Engineer: How does a nanobody grip a site where greasy helical side chains lie among charged ones? The target is a phage tail assembly chaperone protein (E, or 41 or 14) from Aquificae, possibly one domain of it.

Target sequence: MEYQLIEPFEYEGQKVEKCTIKKTQVKVIDRIKAKTEAKSVFGTEEGDGFLLCLINRLCDFGVKIPSLELAEKLSAEDLDNIAMKVMGIDEDFLQYLAKNSDNSQK

Starting nanobody: DVQLQESGGGLVQAGGSLRLSCAASGSILSFLILGWWRQAPGKEREFVARIIFHSRITLADSVKGRFTISIDSAENTLALQMNRLKPEDTAVYYCFAWNDGAYWGQGTQVTVSS

A model of the two together, with the target as the first chain:
């Protein structure tokens, strides 16, 4: 699945205009590894640092970009849009969560 | 295990205001989706407000312009400011959080008298 950036950027002389989402399902190990990297690079396992590390693991920007530099280049709007697509967060998912009032279940 | 606890409910006259708070046992910022839902007697639970990724806010049409959702990271709480309350806002209000599982609070009663 391809995503076109709202705000393209340059990295090492290459223009980054899109990313390809490599996985259609996020596994627990992907979240664990993203949290571990986010703590090391950004000092926290949560928030934008986590989302950025997660999408950098699961997406192909056409060039390999260290997470710190991706954080400096990628717009917040594009981060949110890519993260929603990677995690499958849409209105159908949100409606599903609303109808399931049980704790700790998807 | 995550626990959510609502507070700030009560009885208020129409046109009045209330502020609900939801305290989390873990970091509130660990959740990717945070929100408020409500349930009136005899009705299905309905959406009120949510924040996705700590920044993308959506409000139900019935509360737009009257309710505000926010995160207070210093207090580790999710808040719902409810202004210009109407009798039809009467319900039990539930805090909701999601990261890899869904978590609901116990609910706090809001009663708006005419």
């Amino acid at each position: 699945m391809e995503y076109q950036l709202i705000e393209p950027f340059e990295y090492e002389g290459q223009k980054v205009e899109k990313c390809t989402i490599k996985k259609t399902q996020v596994k627990v190990i992907d979240r664990i590894k993203a949290k571990t990297e986010a703590k090391s690079v950004f000092g926290t396992e949560e928030g934008d640092g986590f989302l950025l590390c997660l999408i950098n693991r699961l997406c192909d920007f056409g060039v390999k970009i260290p997470s710190l530099e991706l954080a400096e280049k990628l717009s917040a709007e594009d981060l949110d849009n890519i993260a929603m697509k990677v995690m499958g967060i849409d209105e159908d998912f949100l409606q599903y969560l609303a109808k399931n009032s049980d704790n700790s279940q998807k | 295990d995550v626990q959510l606890q609502e507070s700030g409910g009560g009885l208020v006259q129409a046109g009045g205001s209330l502020r609900l708070s939801c305290a989390a046992s873990g970091s509130i910022l660990s959740f990717l989706i945070l929100g408020w839902w409500r349930q009136a007697p005899g009705k299905e639970r309905e959406f009120v407000a949510r924040i996705i990724f700590h920044s993308r806010i959506t409000l139900a049409d019935s509360v737009k312009g009257r309710f505000t959702i926010s995160i207070d990271s210093a207090e580790n709480t999710l808040a719902l400011q409810m202004n210009r309350l109407k009798p039809e806002d009467t319900a039990v209000y539930y805090c909701f959080a999601w990261n890899d599982g869904a978590y609901w609070g116990q609910g706090t009663q809001v009663t708006v008298s005419s």

Analyst: It has to cover the nonpolar surface without burying unpaired charges. Every structure and effect here is predicted, and nothing rests on measured binding. Each mutant is compared with the reference, the best design so far.

Numbering is sequential along each chain, not an antibody scheme. Swaps and bare positions are the binder's; three-letter residues are the target's unless marked otherwise.

Engineer: What do S55L, F96K and Y103V do to affinity? Position 55 in CDR2 hydrogen-bonds to Asp80; in CDR3, 96 rests against Leu97 and 103 has no steady partner.

Analyst: They sharply reduce predicted affinity, and no reliable pose emerges. Losing a hydrogen bond and putting charge beside a leucine could both contribute.

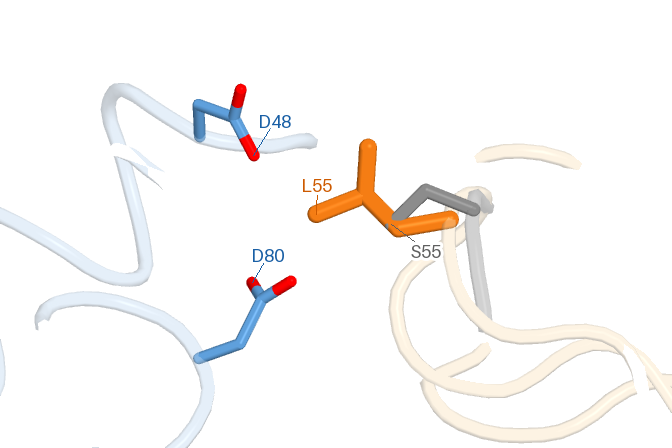
S55L is laid onto the earlier pose, with the old side chain gray, the new one orange, and target Asp48 and Asp80 blue. The close-ups each come from a single predicted structure, whose polar contacts are dashed; the text counts only contacts that most of the models share.

Engineer: Do L29G, I33F and Y103Q enhance affinity? In CDR1, 29 grazes Glu46 and Gly47, and 33 lies against Ile89 and Leu94.

Analyst: No, computed affinity is greatly diminished, and the placement is uncertain. Phenylalanine may crowd that patch, or glycine may slacken the loop.

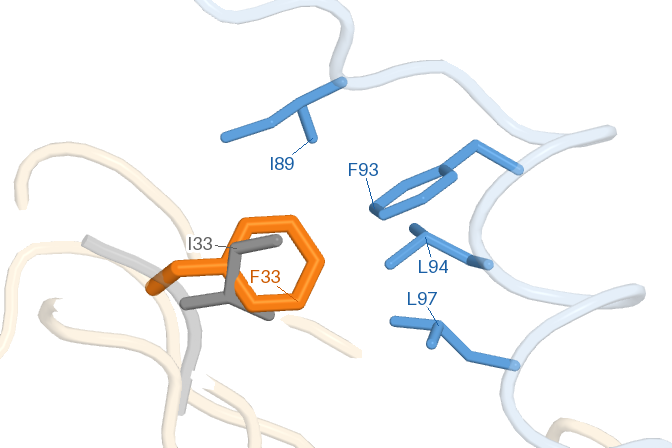
I33F is shown with target Ile89, Phe93, Leu94 and Leu97.

Engineer: Does binding drop with S27E, L32V and A102P? In CDR1, 27 hydrogen-bonds to Glu46 and 32 meets Phe50 and Met87; 102 in CDR3 brushes Leu97 and Gln105.

Analyst: Yes, predicted binding drops. With no dependable pose, repulsion from Glu46, valine's shorter reach and proline's rigidity all remain possible causes.

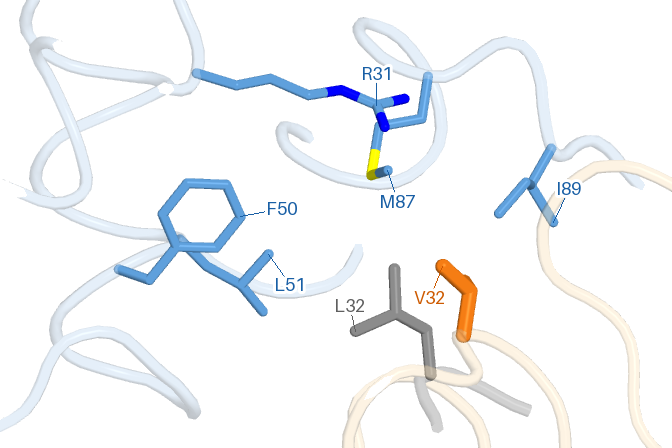
L32V is shown with target Phe50, Leu51 and Met87.

Engineer: Say what S55R alone does to the interaction, replacing the serine that bonds to Asp80.

Analyst: It tightens the modelled interaction and becomes the reference. Arginine forms salt bridges with Asp48 and Asp80, probably because its long, positive side chain can span both carboxylates.

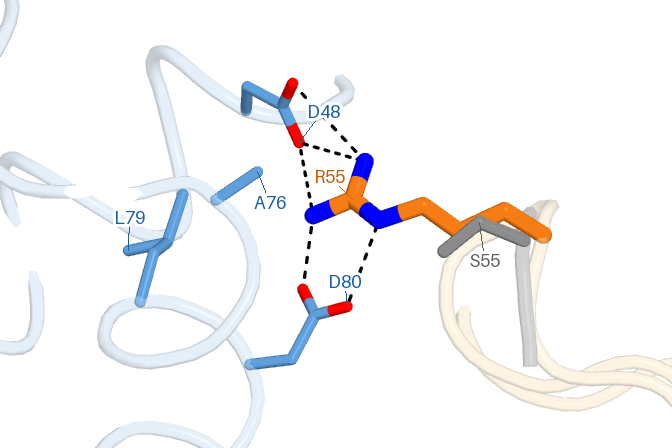
S55R is shown with target Asp48 and Asp80.

Engineer: What does F53R do to affinity? This CDR2 ring contacts Leu51, Asp80, Ala83, Met84, Met87 and Ile89.

Analyst: It reduces predicted affinity severely, leaving no convincing pose. Despite Asp80, the patch is mostly nonpolar, so burying a charge there is probably costly.

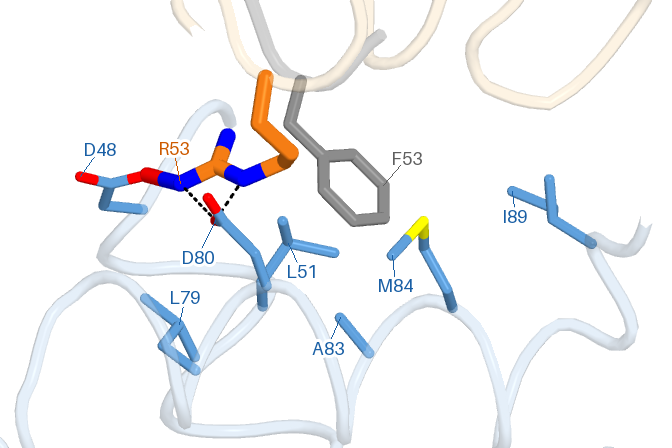
F53R is shown with target Leu51, Asp80, Ala83 and Met84.

Engineer: Is affinity enhanced by L29D, I33L, R56K and D100Q? Position 29 grazes Glu46, and 33 meets Ile89. In CDR2, 56 lies along Met84 and salt-bridges Asp80; in CDR3, 100 salt-bridges Arg31.

Analyst: No, expected affinity is diminished. Position 29 loses contact and 33 only brushes Leu94. Positions 56 and 100 still touch Met84 and Arg31 respectively, but both salt bridges vanish, a plausible cause.

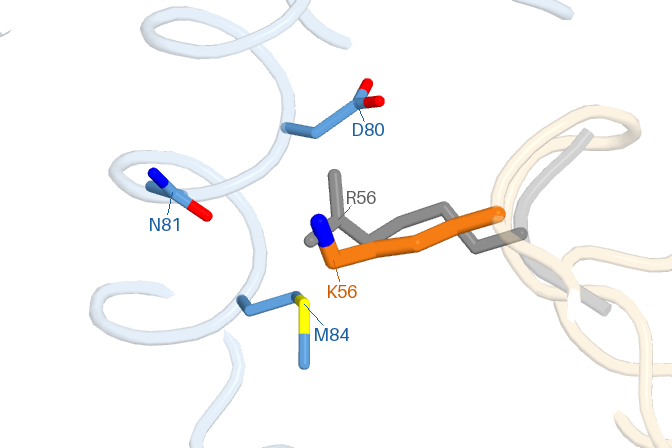
R56K is shown with target Asp80, Asn81 and Met84.

Engineer: Judge H54W, R56K and A102S: does binding drop? Position 54 in CDR2 skims Gly47, 56 pairs with Asp80, and 102 brushes Leu97 and Ser101.

Analyst: No, predicted binding holds about steady, so the reference stays. Tryptophan covers Gly47 and Leu51, lysine keeps its packing without the salt bridge, and serine grazes Leu97. A gain and a loss may cancel.

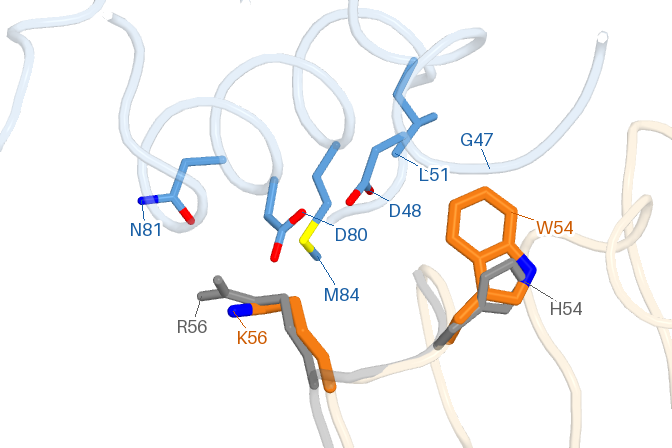
R56K and H54W are shown with target Gly47, Leu51, Asp80 and Met84.

Engineer: What do L32F, F53L and H54W do to the interaction? Position 32 meets Phe50 and Met87, 53 fills the patch around Met84, and 54 skims Gly47.

Analyst: They tighten the computed interaction, and all three carry forward. Position 32 adds Leu51, 54 covers Gly47 and Leu51, and the smaller 53 keeps Leu51, Asp80 and Met84. Binder Ile33 and Ile52 gain contacts, while binder Trp37 leaves Ala98. Enclosing Leu51 may help, though no single swap can take the credit.

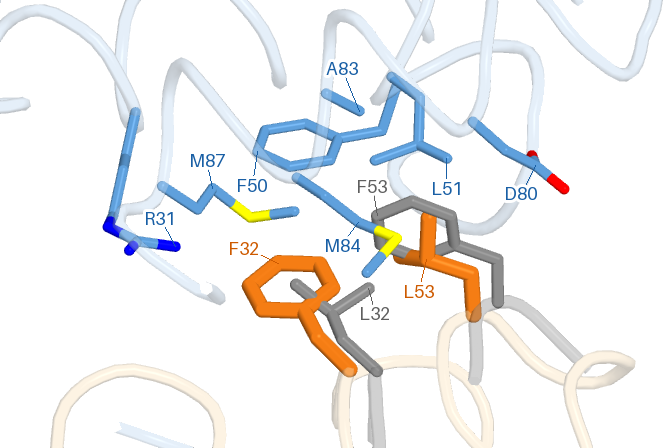
F53L and L32F are shown with target Phe50, Leu51, Met84 and Met87.

Engineer: How do F32V, W54M and R56F affect affinity? Both old rings touch Leu51, while 56 bonds to Asp80 and Asn81.

Analyst: They reduce predicted affinity heavily, with no trustworthy pose. Removing two rings and a salt bridge likely strips away too much support.

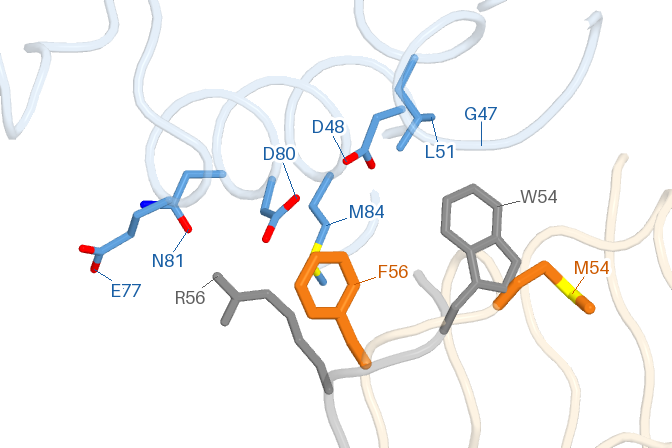
R56F and W54M are shown with target Gly47, Leu51, Asp80 and Asn81.

Engineer: Does the mutant with F32Y, L53S, W54H and R55H show enhanced affinity? The first three positions surround Leu51, and 55 bridges Asp48 and Asp80.

Analyst: No, modelled affinity is much diminished, and the pose is unresolved. Added polarity probably suits Leu51 poorly, and mostly neutral histidine is a weak stand-in for arginine.

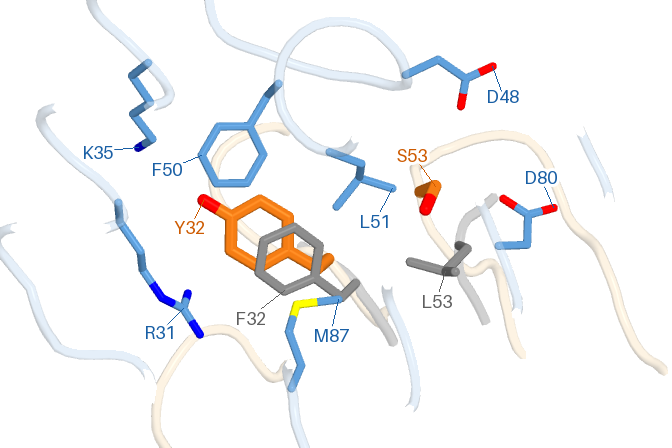
F32Y and L53S are shown with target Phe50, Leu51, Asp80 and Met87.

Engineer: Does binding drop with W54Y alone? The tryptophan lies over Gly47 and Leu51.

Analyst: Yes, predicted binding drops steeply. Yet tyrosine keeps both partners, and contacts appear elsewhere, including a salt bridge from binder Arg50 to Glu91. The contacts do not explain this loss.

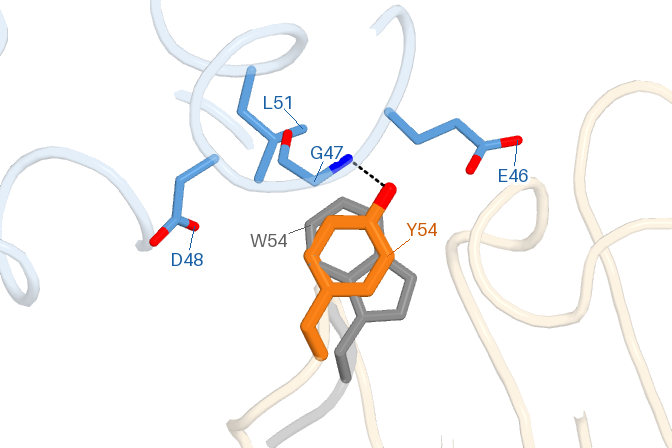
W54Y is shown with target Gly47 and Leu51.

Engineer: Say what F32L, W54F, R55S and W98Y do. Positions 32 and 54 flank Leu51, 55 pairs with both aspartates, and 98 in CDR3 meets Ile89 and Phe93.

Analyst: They greatly loosen the computed interaction, and no pose is clear. Smaller side chains and the lost charge at 55 are plausible reasons.

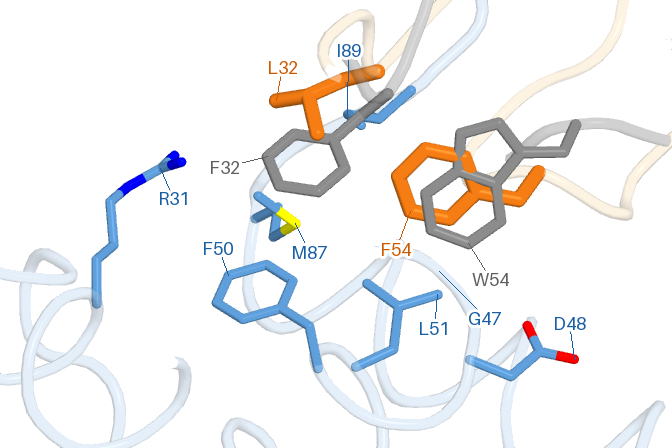
F32L and W54F are shown with target Gly47, Phe50, Leu51 and Met87.

Engineer: What do I52V, F96R, D100E and A102S do to affinity? Position 52 in CDR2 touches Met84, Ile89 and Leu94, 96 meets Leu97, 100 pairs with Arg31, and 102 has no stable contact.

Analyst: They raise predicted affinity, making this mutant the reference. Valine keeps only Leu94, glutamate retains the salt bridge, and serine brushes Leu97. Arginine lies against Leu97 and hydrogen-bonds to the backbone there and at Asn100, while binder Trp37 bonds to the Ala98 backbone. These bonds may drive the gain, but no swap is isolated.

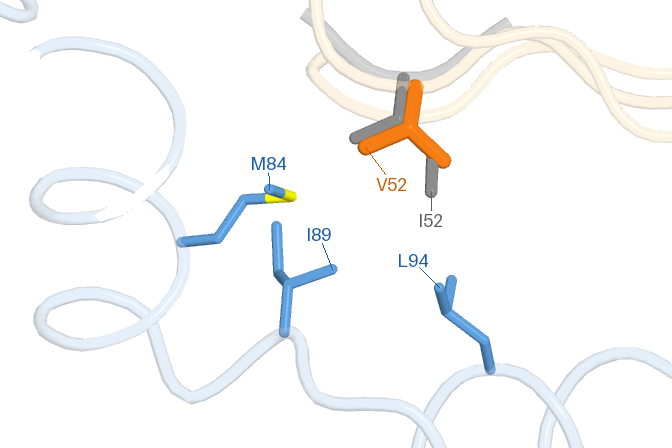
I52V is shown with target Met84, Ile89 and Leu94.

Engineer: Do F32L, I33T and N99G enhance affinity? Position 32 contacts Phe50, Leu51 and Met87; 33 contacts Ile89, Phe93 and Leu97; and 99 in CDR3 hydrogen-bonds to Arg31.

Analyst: No, expected affinity is far lower. Leucine reaches only Met87 and Ile89, threonine just grazes Ile89 and Leu97, and glycine loses Arg31. Two backbone bonds also go, although 96 gains a salt bridge to Asp102. Thinner nonpolar packing probably contributes.

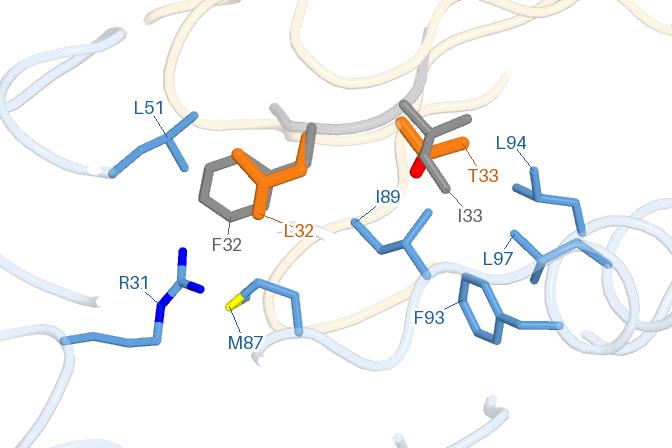
F32L and I33T are shown with target Leu51, Met87, Ile89 and Phe93.

Engineer: Judge L29Q, F32E and R56N: does binding drop? Position 29 skims Glu46 and Gly47, 32 occupies the Phe50 patch, and 56 salt-bridges Asp80.

Analyst: Yes, modelled binding drops a long way. Glutamine meets Glu46, and asparagine touches Met84 and hydrogen-bonds to Asp80. Glutamate keeps Met87 and pairs with Arg31, apparently too little to offset losing Phe50, Leu51 and the salt bridge at 56.

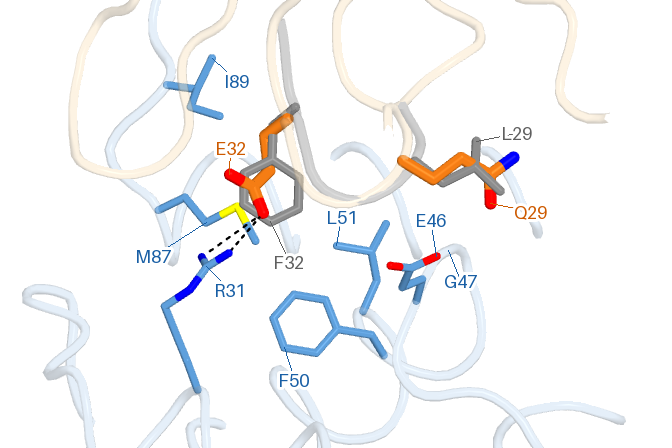
F32E and L29Q are shown with target Arg31, Glu46, Phe50 and Met87.

Engineer: What happens to the interaction with S27T, L53M and E100I? Position 27 hydrogen-bonds to Glu46, 53 touches Leu51, Asp80 and Met84, and 100 pairs with Arg31.

Analyst: It is predicted to loosen greatly. Methionine trades Asp80 for Met87. Positions 27 and 100 still touch their partners but lose the hydrogen bond and salt bridge, which may explain the decline.

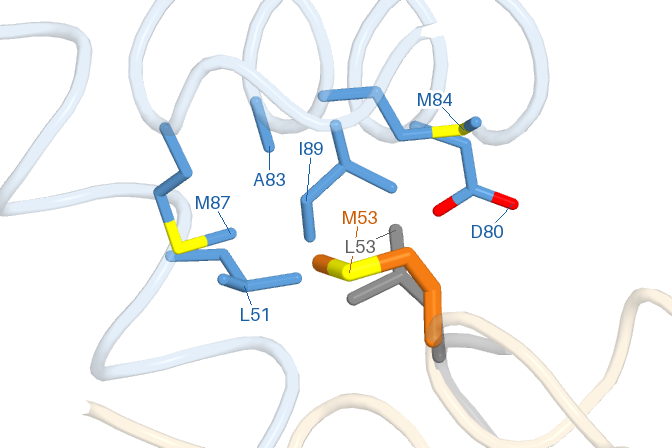
L53M is shown with target Leu51, Asp80, Met84 and Met87.

Engineer: What does Y103P do to affinity? The tyrosine only brushes Gln105.

Analyst: It reduces computed affinity sharply. Proline makes no steady contact, and binder Trp37 and Arg96 lose their bonds to the target backbone. It may distort the base of CDR3.

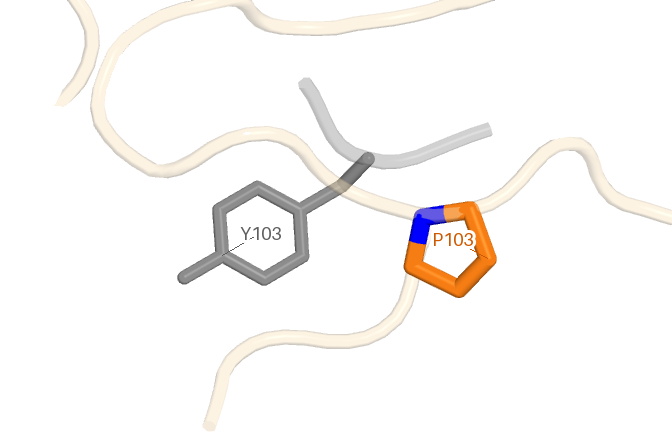
Y103P is shown with the old binder laid onto the new pose.

Engineer: Which design comes out best?

Analyst: The one carrying L32F, I52V, F53L, H54W, S55R, F96R, D100E and A102S. It is predicted to bind far better than the start, with a confidently modelled interface.

Its sequence: DVQLQESGGGLVQAGGSLRLSCAASGSILSFFILGWWRQAPGKEREFVARIVLWRRITLADSVKGRFTISIDSAENTLALQMNRLKPEDTAVYYCRAWNEGSYWGQGTQVTVSS

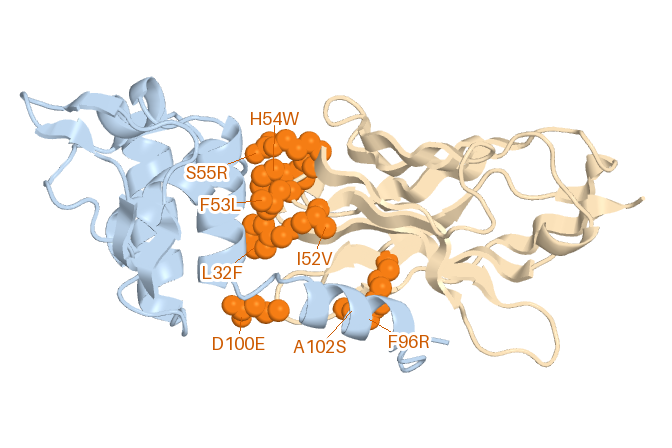
The whole final complex shows the target pale blue, the binder pale orange, and side chains that differ from the start as orange spheres.

Engineer: What does this target want from a binder?

Analyst: The predictions favor a nonpolar core. Binder Phe32, Leu53 and Trp54 surround target Leu51, while binder Ile33 and Trp98 cover target Ile89, Phe93 and Leu97.

Around that core, they favor matched polar partners: arginine at 55 for Asp48 and Asp80, arginine at 56 for Asp80, an acid at 100 for Arg31, and arginine at 96 for the backbone near Leu97. Only the gain at 55 is isolated by a single swap.

They disfavor arginine at 53, tyrosine replacing tryptophan at 54, and proline at 103. Less directly, the combined swaps argue against small or polar residues at 32 and against giving up the salt bridges.